Student: The target is the enamine deaminase RidA from Nocardiaceae: MSITAANVNGIADAQSPYPAYVQDQQNIYVSGQVAFDDDGNIVGEGDPAKQTEVAIDRLARVLAAAGSDLDHVVSTTVYLTSADFGSEMNRVWRKKFGQHRPARATVIAGLLDDRLMVEITAIAVAFTKDSE

The starting antibody Fv is: VH: EVQLVQSGAEVKKPGSSVKVSCKASGGNFGIYAFSWVRQAPGQGLEWMGGIIIANGNTNYAQKFQGRVTITADESTSTAYMELSSLRSEDTAVYYCARPALGVSSGGDSSISWGQGTLVTVSS VL: NFMLTQPHSVSESPGKTVTISCTRSSGSISRRYIYWYQQRPGSAPTTVIYRDSNRPSGVPDRFSGSIDSSSNSASLTISGLKTEDEADYYCQSINRRSIISVFGGGTKLTVL

The two are predicted to dock like this:
Amino acid sequence: MSITAANVNGIADAQSPYPAYVQDQQNIYVSGQVAFDDDGNIVGEGDPAKQTEVAIDRLARVLAAAGSDLDHVVSTTVYLTSADFGSEMNRVWRKKFGQHRPARATVIAGLLDDRLMVEITAIAVAFTKDSE
Amino acid sequence: EVQLVQSGAEVKKPGSSVKVSCKASGGNFGIYAFSWVRQAPGQGLEWMGGIIIANGNTNYAQKFQGRVTITADESTSTAYMELSSLRSEDTAVYYCARPALGVSSGGDSSISWGQGTLVTVSS
Amino acid sequence: NFMLTQPHSVSESPGKTVTISCTRSSGSISRRYIYWYQQRPGSAPTTVIYRDSNRPSGVPDRFSGSIDSSSNSASLTISGLKTEDEADYYCQSINRRSIISVFGGGTKLTVL
């Protein structure tokens, strides 16, 4: 039984101080996702809906690499830089997660670049069927 | 919805190689996995291998190990399958398929199939 | 390393129900997801069931999939058979982490 850490192209590489995710058995711990493109440029400046969309798409990409998907997300924390962004974030959230409703904390916090408006961390489970 | 369009039919000589492309449109290419599946005339479906786009990991059926290479180019949303050292028994229709991975329960996550690419190997 | 065994052919009358089996030779059928495909002559396969029992958009609800752990098999059930259902049907077992797959041998459904 081992803990594994993995990079994902466009999200984390060997020079990053953190992996894209860490997996312990079936539990997948995803590093915080923000609205970067694959080159590390901020997308959706001033647009909390766009930043939420990009952050969730990056979360989905990490989960795909880890053998999971958005339907298997169990727990999330959403960091917003302003309470004013809550309604737009929720609108995009509903579109992306559909009928699945992971547990969520939503909090107001500063982010490392003042152009970032949304950050999402997640814990997911790997697909319930085994690999052989 | 995701559509998969494959490259056109090819006629090849024994000992040569073929590279079939599969361009995806719609959806989020970076969260997909692709399988390559072939079907010889009058025969069933045979899995050849696949790729997980997000990390580039590939797996191949043992029968094709050493002859098949599956790759992808995210900038063009295209997956590729290359089969080398072709023999007459490699004559088949080659399909790319996207398994239902990585979409939420609220979206249509059905597997998509390409239209197929006929590869004929004849001397 | 396992095989998926399907009957070579099945037939049934319009309006009736047919069940196509897919039996795993070793290890549990429940360890991987089962997919079902329909293929008409000259056409690419299309998905009728994914992840054991889910129907893609556009597939009629008369198609259903199930898993029976006691017989180590999956089943595709088609009720209210129509002549347009005449096709070849394949099951597939997919490991979602590695995408390593096994196909069943296929079943020709004839609607009499």
């Amino acid at each position: 039984m081992s803990i594994t850490a993995a990079n994902v192209n466009g999200i984390a590489d060997a020079q990053s101080p953190y992996p894209a995710y860490v997996q312990d058995q079936q539990n997948i711990y995803v590093s915080g996702q923000v609205a970067f493109d694959d080159d590390g440029n901020i997308v959706g400046e001033g647009d909390p809906a766009k930043q939420t969309e990009v952050a969730i798409d990056r979360l989905a990409r990490v989960l795909a690499a880890a053998g999971s998907d958005l339907d298997h997300v169990v727990s999330t924390t959403v960091y917003l830089t302003s309470a004013d962004f809550g309604s737009e974030m929720n609108r995009v959230w509903r579109k992306k997660f559909g009928q699945h409703r992971p547990a969520r904390a939503t909090v107001i916090a500063g982010l490392l670049d003042d152009r970032l408006m949304v950050e999402i961390t997640a814990i997911a489970v790997a697909f319930t069927k085994d690999s052989e | 919805e995701v559509q998969l369009v494959q490259s056109g039919a090819e006629v090849k000589k024994p000992g040569s190689s073929v590279k079939v492309s599969c361009k995806a449109s719609g959806g989020n290419f970076g969260i997909y996995a692709f399988s390559w599946v072939r079907q010889a005339p009058g025969q069933g479906l045979e899995w050849m291998g696949g790729i997980i786009i997000a990390n580039g990991n590939t797996n191949y059926a043992q029968k094709f190990q050493g002859r098949v290479t599956i790759t992808a180019d995210e900038s063009t949303s295209t997956a590729y399958m290359e089969l080398s050292s072709l023999r007459s028994e490699d004559t088949a229709v080659y399909y790319c398929a996207r398994p239902a991975l990585g979409v939420s329960s609220g979206g249509d996550s059905s597997i998509s199939w390409g239209q197929g690419t006929l590869v004929t190997v004849s001397s | 390393n396992f095989m998926l065994t399907q009957p070579h052919s099945v037939s049934e009358s319009p309006g009736k129900t047919v069940t196509i089996s897919c039996t795993r030779s070793s290890g549990s059928i429940s360890r991987r997801y089962i997919y079902w495909y329909q293929q008409r002559p000259g056409s690419a396969p299309t998905t009728v069931i994914y992840r054991d029992s889910n129907r893609p958009s556009g597939v009629p609800d008369r198609f259903s999939g199930s898993i029976d752990s006691s017989s180590n098999s999956a089943s595709l059930t088609i009720s209210g058979l129509k002549t347009e259902d005449e096709a070849d049907y394949y099951c597939q077992s997919i490991n979602r982490r590695s995408i390593i797959s096994v196909f069943g041998g296929g079943t020709k459904l004839t609607v009499l």

All structures and effects here come from computation, not experiment.

What does H:G102V/L:D52N do?

Tutor: Numbering runs sequentially along each chain, with H: for heavy, L: for light and no prefix for the target. H:Gly102 in CDR-H3 grazes Asp69, and L:Asp52 in CDR-L2 forms a salt bridge with Lys129. The predicted effect is strongly negative, with no reliable binding pose. Added bulk, lost charge or both could be responsible.

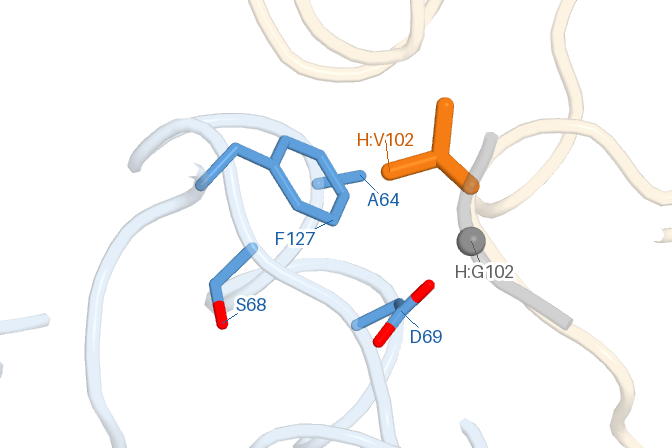
H:G102V near Ala64, Ser68, Asp69 and Phe127, with the old side chain gray, the new one orange and target residues blue. The close-ups each come from a single predicted structure, whose polar contacts are dashed; the text counts only contacts that most of the models share.

Student: What about H:N55W?

Tutor: H:Asn55 in CDR-H2 rests against Ala65 and hydrogen-bonds to its backbone. This mutant has a large negative predicted effect and cannot be placed confidently. Tryptophan is probably too big to reproduce that close polar contact.

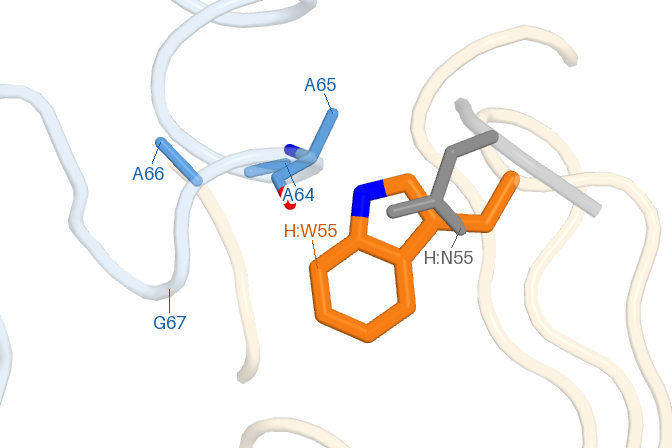
H:N55W beside Ala64, Ala65, Ala66 and Gly67.

Student: And H:G30N?

Tutor: H:Gly30 in CDR-H1 only brushes Arg61. The prediction is sharply negative, leaving no dependable pose. So faint a contact doesn't explain that, though the loop may need glycine's backbone freedom.

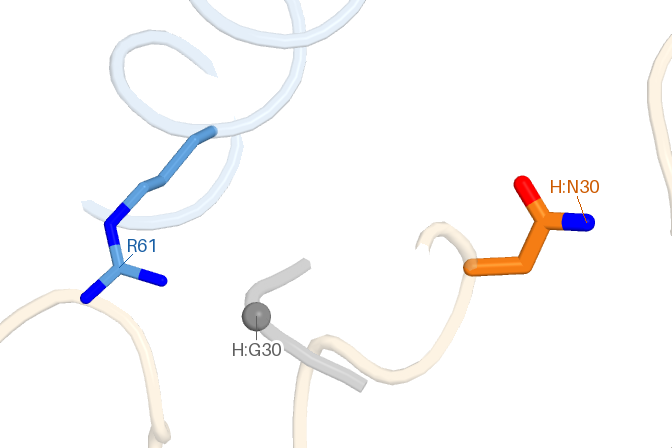
H:G30N laid onto the earlier design's pose, near Arg61.

Student: How does L:Y33E/L:R97D fare?

Tutor: L:Tyr33 in CDR-L1 lies against Lys129, while L:Arg97 in CDR-L3 skims Gln23, Gly67, Ala126, Phe127 and Ser131. Together the substitutions have a strongly negative predicted effect, and no convincing complex emerges. Two new carboxylates may suit poorly a surface already carrying Asp69, Asp130 and Glu132.

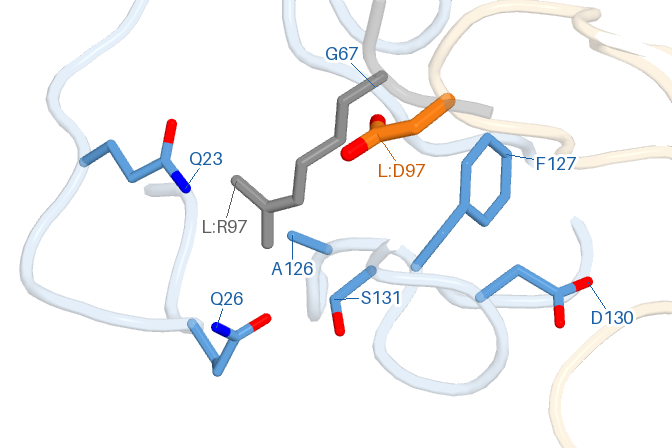
L:R97D with nearby residues including Gln23, Gly67, Phe127 and Asp130.

Student: What happens with H:S104T?

Tutor: H:Ser104 in CDR-H3 lightly contacts Asp71, Lys96, Phe97 and Gly98. The predicted effect is about neutral, so the starting design remains the current lead. Threonine just reaches Asp71, and its extra methyl seems tolerated without adding anything.

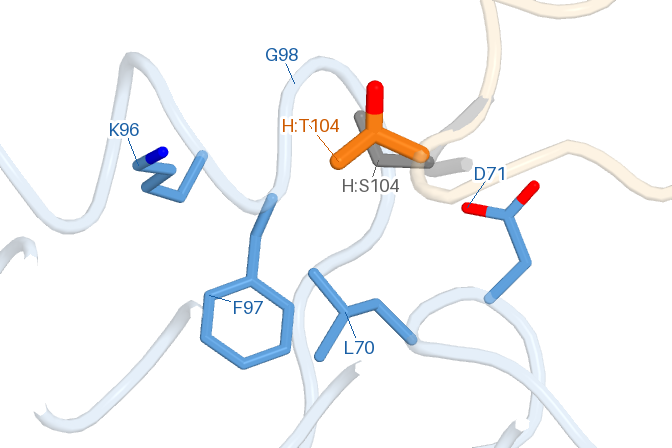
H:S104T near Asp71, Lys96, Phe97 and Gly98.

Student: And H:I53E?

Tutor: H:Ile53 in CDR-H2 grazes Arg61. Here the predicted effect is positive, and the mutant becomes the current lead. The pose shifts: the backbones of H:Glu53 and H:Ala54 hydrogen-bond to Asn9, H:Asn28 bonds to Asp57, and the H:Phe29 backbone bonds to Arg61. Packing is lost between H:Ala54 and Ala64, L:Arg31 and Glu132, and L:Tyr33 and Lys129. The glutamate makes no salt bridge, so the gain probably comes from the repositioning.

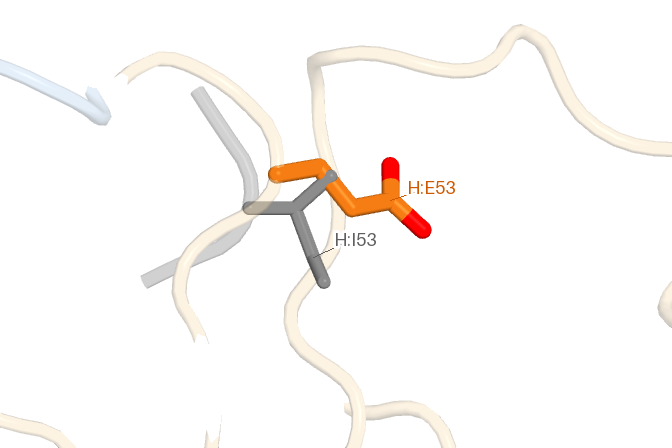
H:I53E, with no target residue close enough to be drawn.

Student: What does L:R97K do?

Tutor: In the current lead, L:Arg97 sits against Gly67 and hydrogen-bonds to the Phe127 backbone. The predicted effect is negative. Lysine keeps the Gly67 contact but not the hydrogen bond, and H:Asn55 loses its bond to Ala65. Positive charge alone apparently cannot replace arginine's guanidinium group.

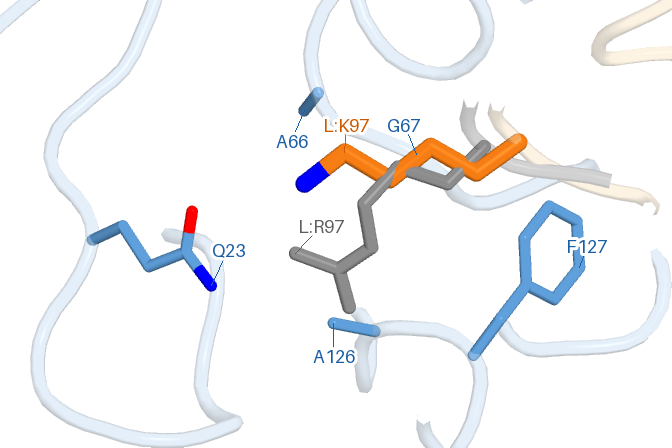
L:R97K near Gly67, Ala126 and Phe127.

Student: How about H:V103W/H:S105R?

Tutor: In CDR-H3, H:Val103 brushes Ala60, Asp69 and Leu70, and H:Ser105 hydrogen-bonds to Asp71 through both backbone and side chain. The pair comes out strongly negative in the prediction, without a trustworthy pose. Either large side chain might crowd the loop away from Asp71.

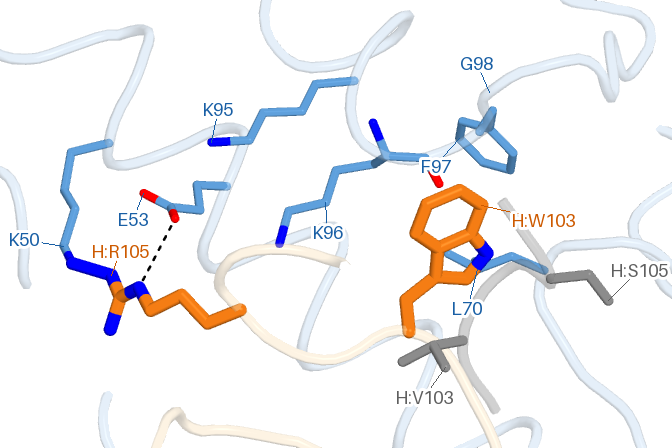
H:V103W/H:S105R with target residues including Glu53, Leu70, Lys96 and Phe97.

Student: And H:P99M/L:R32H?

Tutor: H:Pro99 in CDR-H3 has no persistent target contact, and L:Arg32 in CDR-L1 forms a salt bridge with Asp130. A positive predicted effect makes this the current lead. L:His32 hydrogen-bonds to Asp130, H:Met99 still lacks a steady contact, and H:Ser104 trades a hydrogen bond to Asp71 for one to the Lys96 backbone. Removing proline may let CDR-H3 settle differently, or histidine may fit better, but neither can be credited alone.

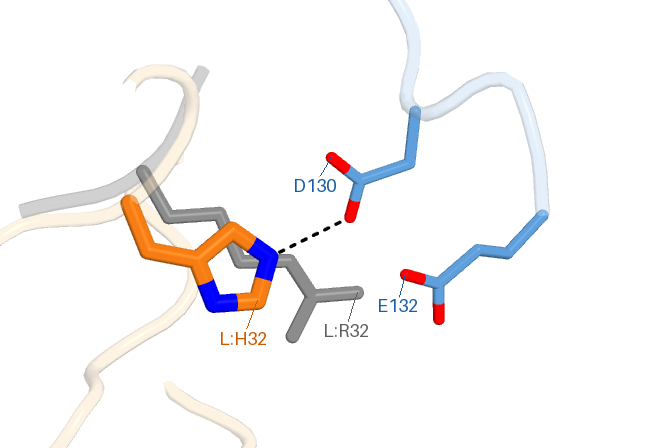
L:R32H beside Asp130 and Glu132.

Student: What about H:G102L?

Tutor: H:Gly102 now shares a backbone-to-backbone hydrogen bond with Leu70. The predicted effect is heavily negative, and the binder finds no reliable placement. Backbones this close probably leave no room for leucine.

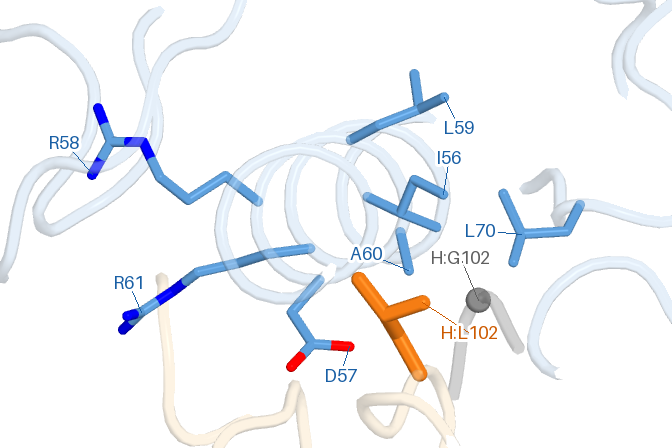
H:G102L laid onto the earlier design's pose, near Asp57, Ala60, Arg61 and Leu70.

Student: What does H:G102A/H:S104R give?

Tutor: H:Gly102 has that Leu70 bond, while H:Ser104 bonds to the Lys96 backbone and leans on Phe97. It gives a large negative predicted effect and no credible pose. Even a methyl may be too much at H:102, although the arginine could also be responsible.

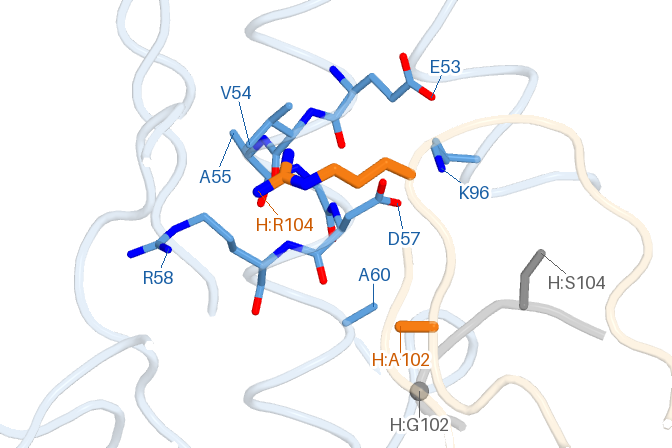
H:G102A/H:S104R laid onto the earlier design's pose, near Ile56, Asp57, Ala60 and Lys96.

Student: And H:G102S/H:V103A?

Tutor: Next to the glycine's bond with Leu70, H:Val103 lightly touches Ala60, Asp69 and Leu70. The predicted effect is again strongly negative, with no settled pose. The alanine's share is unknown, but every mutant replacing H:Gly102 fares this way, suggesting a need for glycine's size or backbone angles.

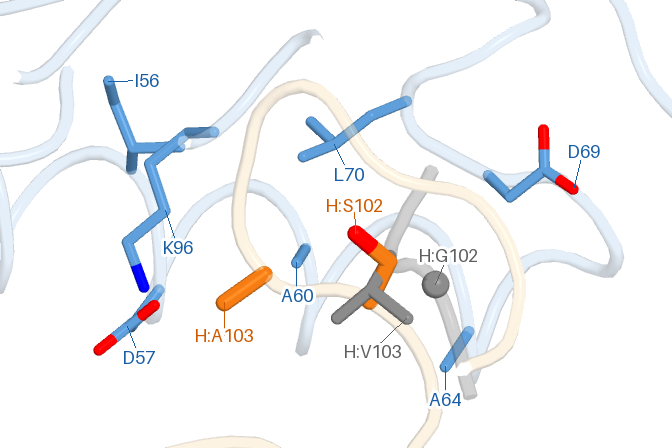
H:G102S/H:V103A laid onto the earlier design's pose, near Ala60, Ala64, Asp69 and Leu70.

Student: How does L:R97S fare?

Tutor: L:Arg97 now lies against Phe127 and bonds to its backbone. The effect is predicted to be negative. Serine retains only the packing. L:Arg51 gains a salt bridge with Asp71, but H:Glu53 and H:Ala54 lose their bonds to Asn9. As with lysine, losing the Phe127 bond may unsettle contacts elsewhere.

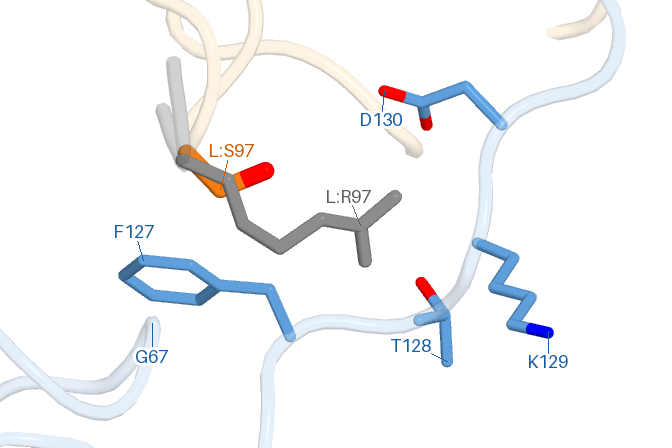
L:R97S near Gly67, Phe127, Lys129 and Asp130.

Student: What about L:R51G?

Tutor: L:Arg51 in CDR-L2 makes only slight contact with Asp69. Its replacement has a strongly negative predicted effect, and no dependable complex results. That contact hardly accounts for it; perhaps arginine supports neighbouring loops or offsets the target's nearby negative charge.

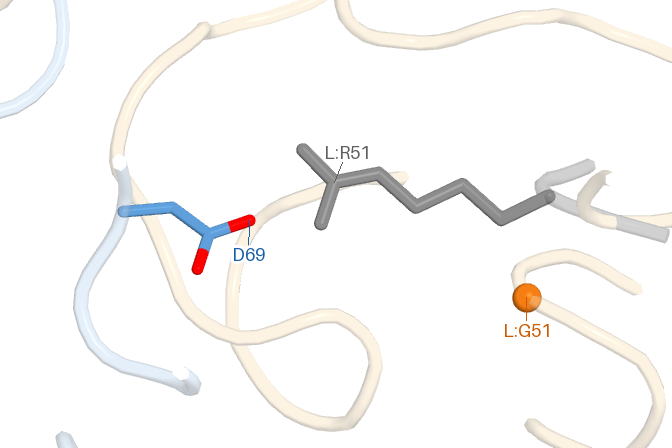
L:R51G near Asp69.

Student: And H:I52L/H:E53I?

Tutor: H:Ile52 in CDR-H2 has no lasting target contact, and the H:Glu53 backbone bonds to Asn9. The predicted effect is positive, so this becomes the current lead. H:Leu52 brushes Ala64 and Ala65, and the restored H:Ile53 grazes Arg61. Lys129 gains a bond from the L:Ser30 backbone and packing from L:Tyr33, and L:Arg31 pairs backbones with Asp130. Hydrogen bonds are lost from H:Ala54 to Asn9, H:Asn55 to Ala65, and L:Tyr33 to Asp69. The pair may seat CDR-L1 better, and glutamate's earlier advantage may depend on its surroundings.

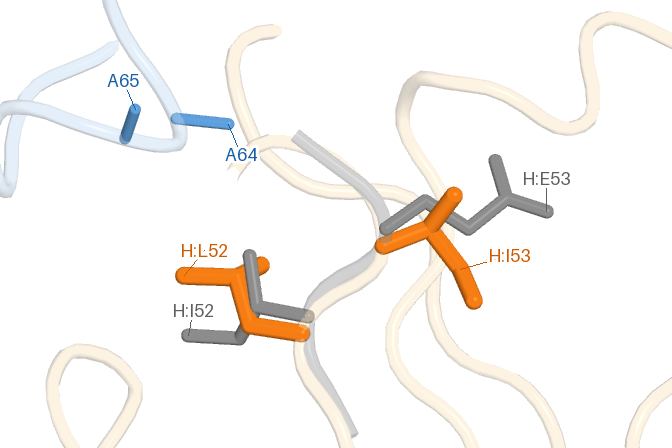
H:I52L/H:E53I beside Ala64 and Ala65.

Student: Which design is best overall?

Tutor: This one, which carries H:I52L/H:P99M/L:R32H relative to the start. The combined predicted effect is strongly positive, and the interface is modelled with confidence. Its sequence is: VH: EVQLVQSGAEVKKPGSSVKVSCKASGGNFGIYAFSWVRQAPGQGLEWMGGILIANGNTNYAQKFQGRVTITADESTSTAYMELSSLRSEDTAVYYCARMALGVSSGGDSSISWGQGTLVTVSS VL: NFMLTQPHSVSESPGKTVTISCTRSSGSISRHYIYWYQQRPGSAPTTVIYRDSNRPSGVPDRFSGSIDSSSNSASLTISGLKTEDEADYYCQSINRRSIISVFGGGTKLTVL

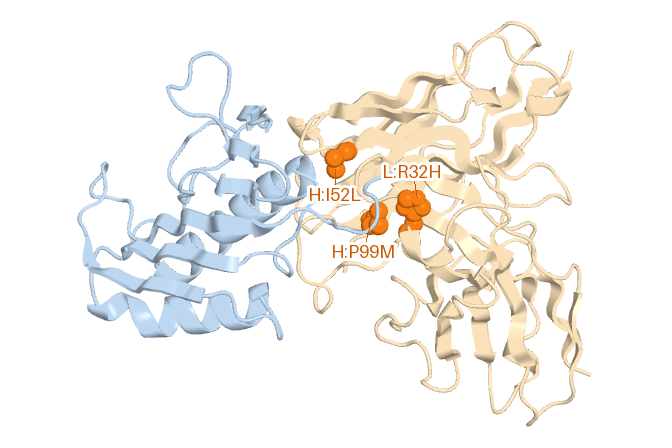
The whole final complex, with the target pale blue, the binder pale orange and side chains that differ from the start as orange spheres.

Student: So what does this target want from a binder?

Tutor: The predictions favor contact with three patches. On the helix bearing Ala60, Arg61, Ala64 and Ala65, they favor small to medium packing side chains at H:Ile31, H:Ala54, H:Asn55 and H:Leu101. The acidic H:Glu74 pairs with Arg61, though it sits near the like-charged Asp38.

Around Leu70, Asp71 and Lys96, they favor a compact CDR-H3: glycine at H:102 for the backbone bond, and small hydroxyl side chains at H:104 and H:105.

From Phe127 to Asp130, they favor hydrogen bonds from the CDR-L1 backbone and L:His32, the aromatic L:Tyr33 against Lys129, and L:Arg96 bridging to Asp130. Arginine is preferred at L:97, although in the final pose it rests on Asp130 instead of bonding to Phe127.

They disfavor replacing H:Gly30, H:Gly102 or L:Arg51, and putting tryptophan at H:55. Judging only from paired substitutions, they also disfavor bulk at H:103 to H:105 and acids at L:33 and L:97.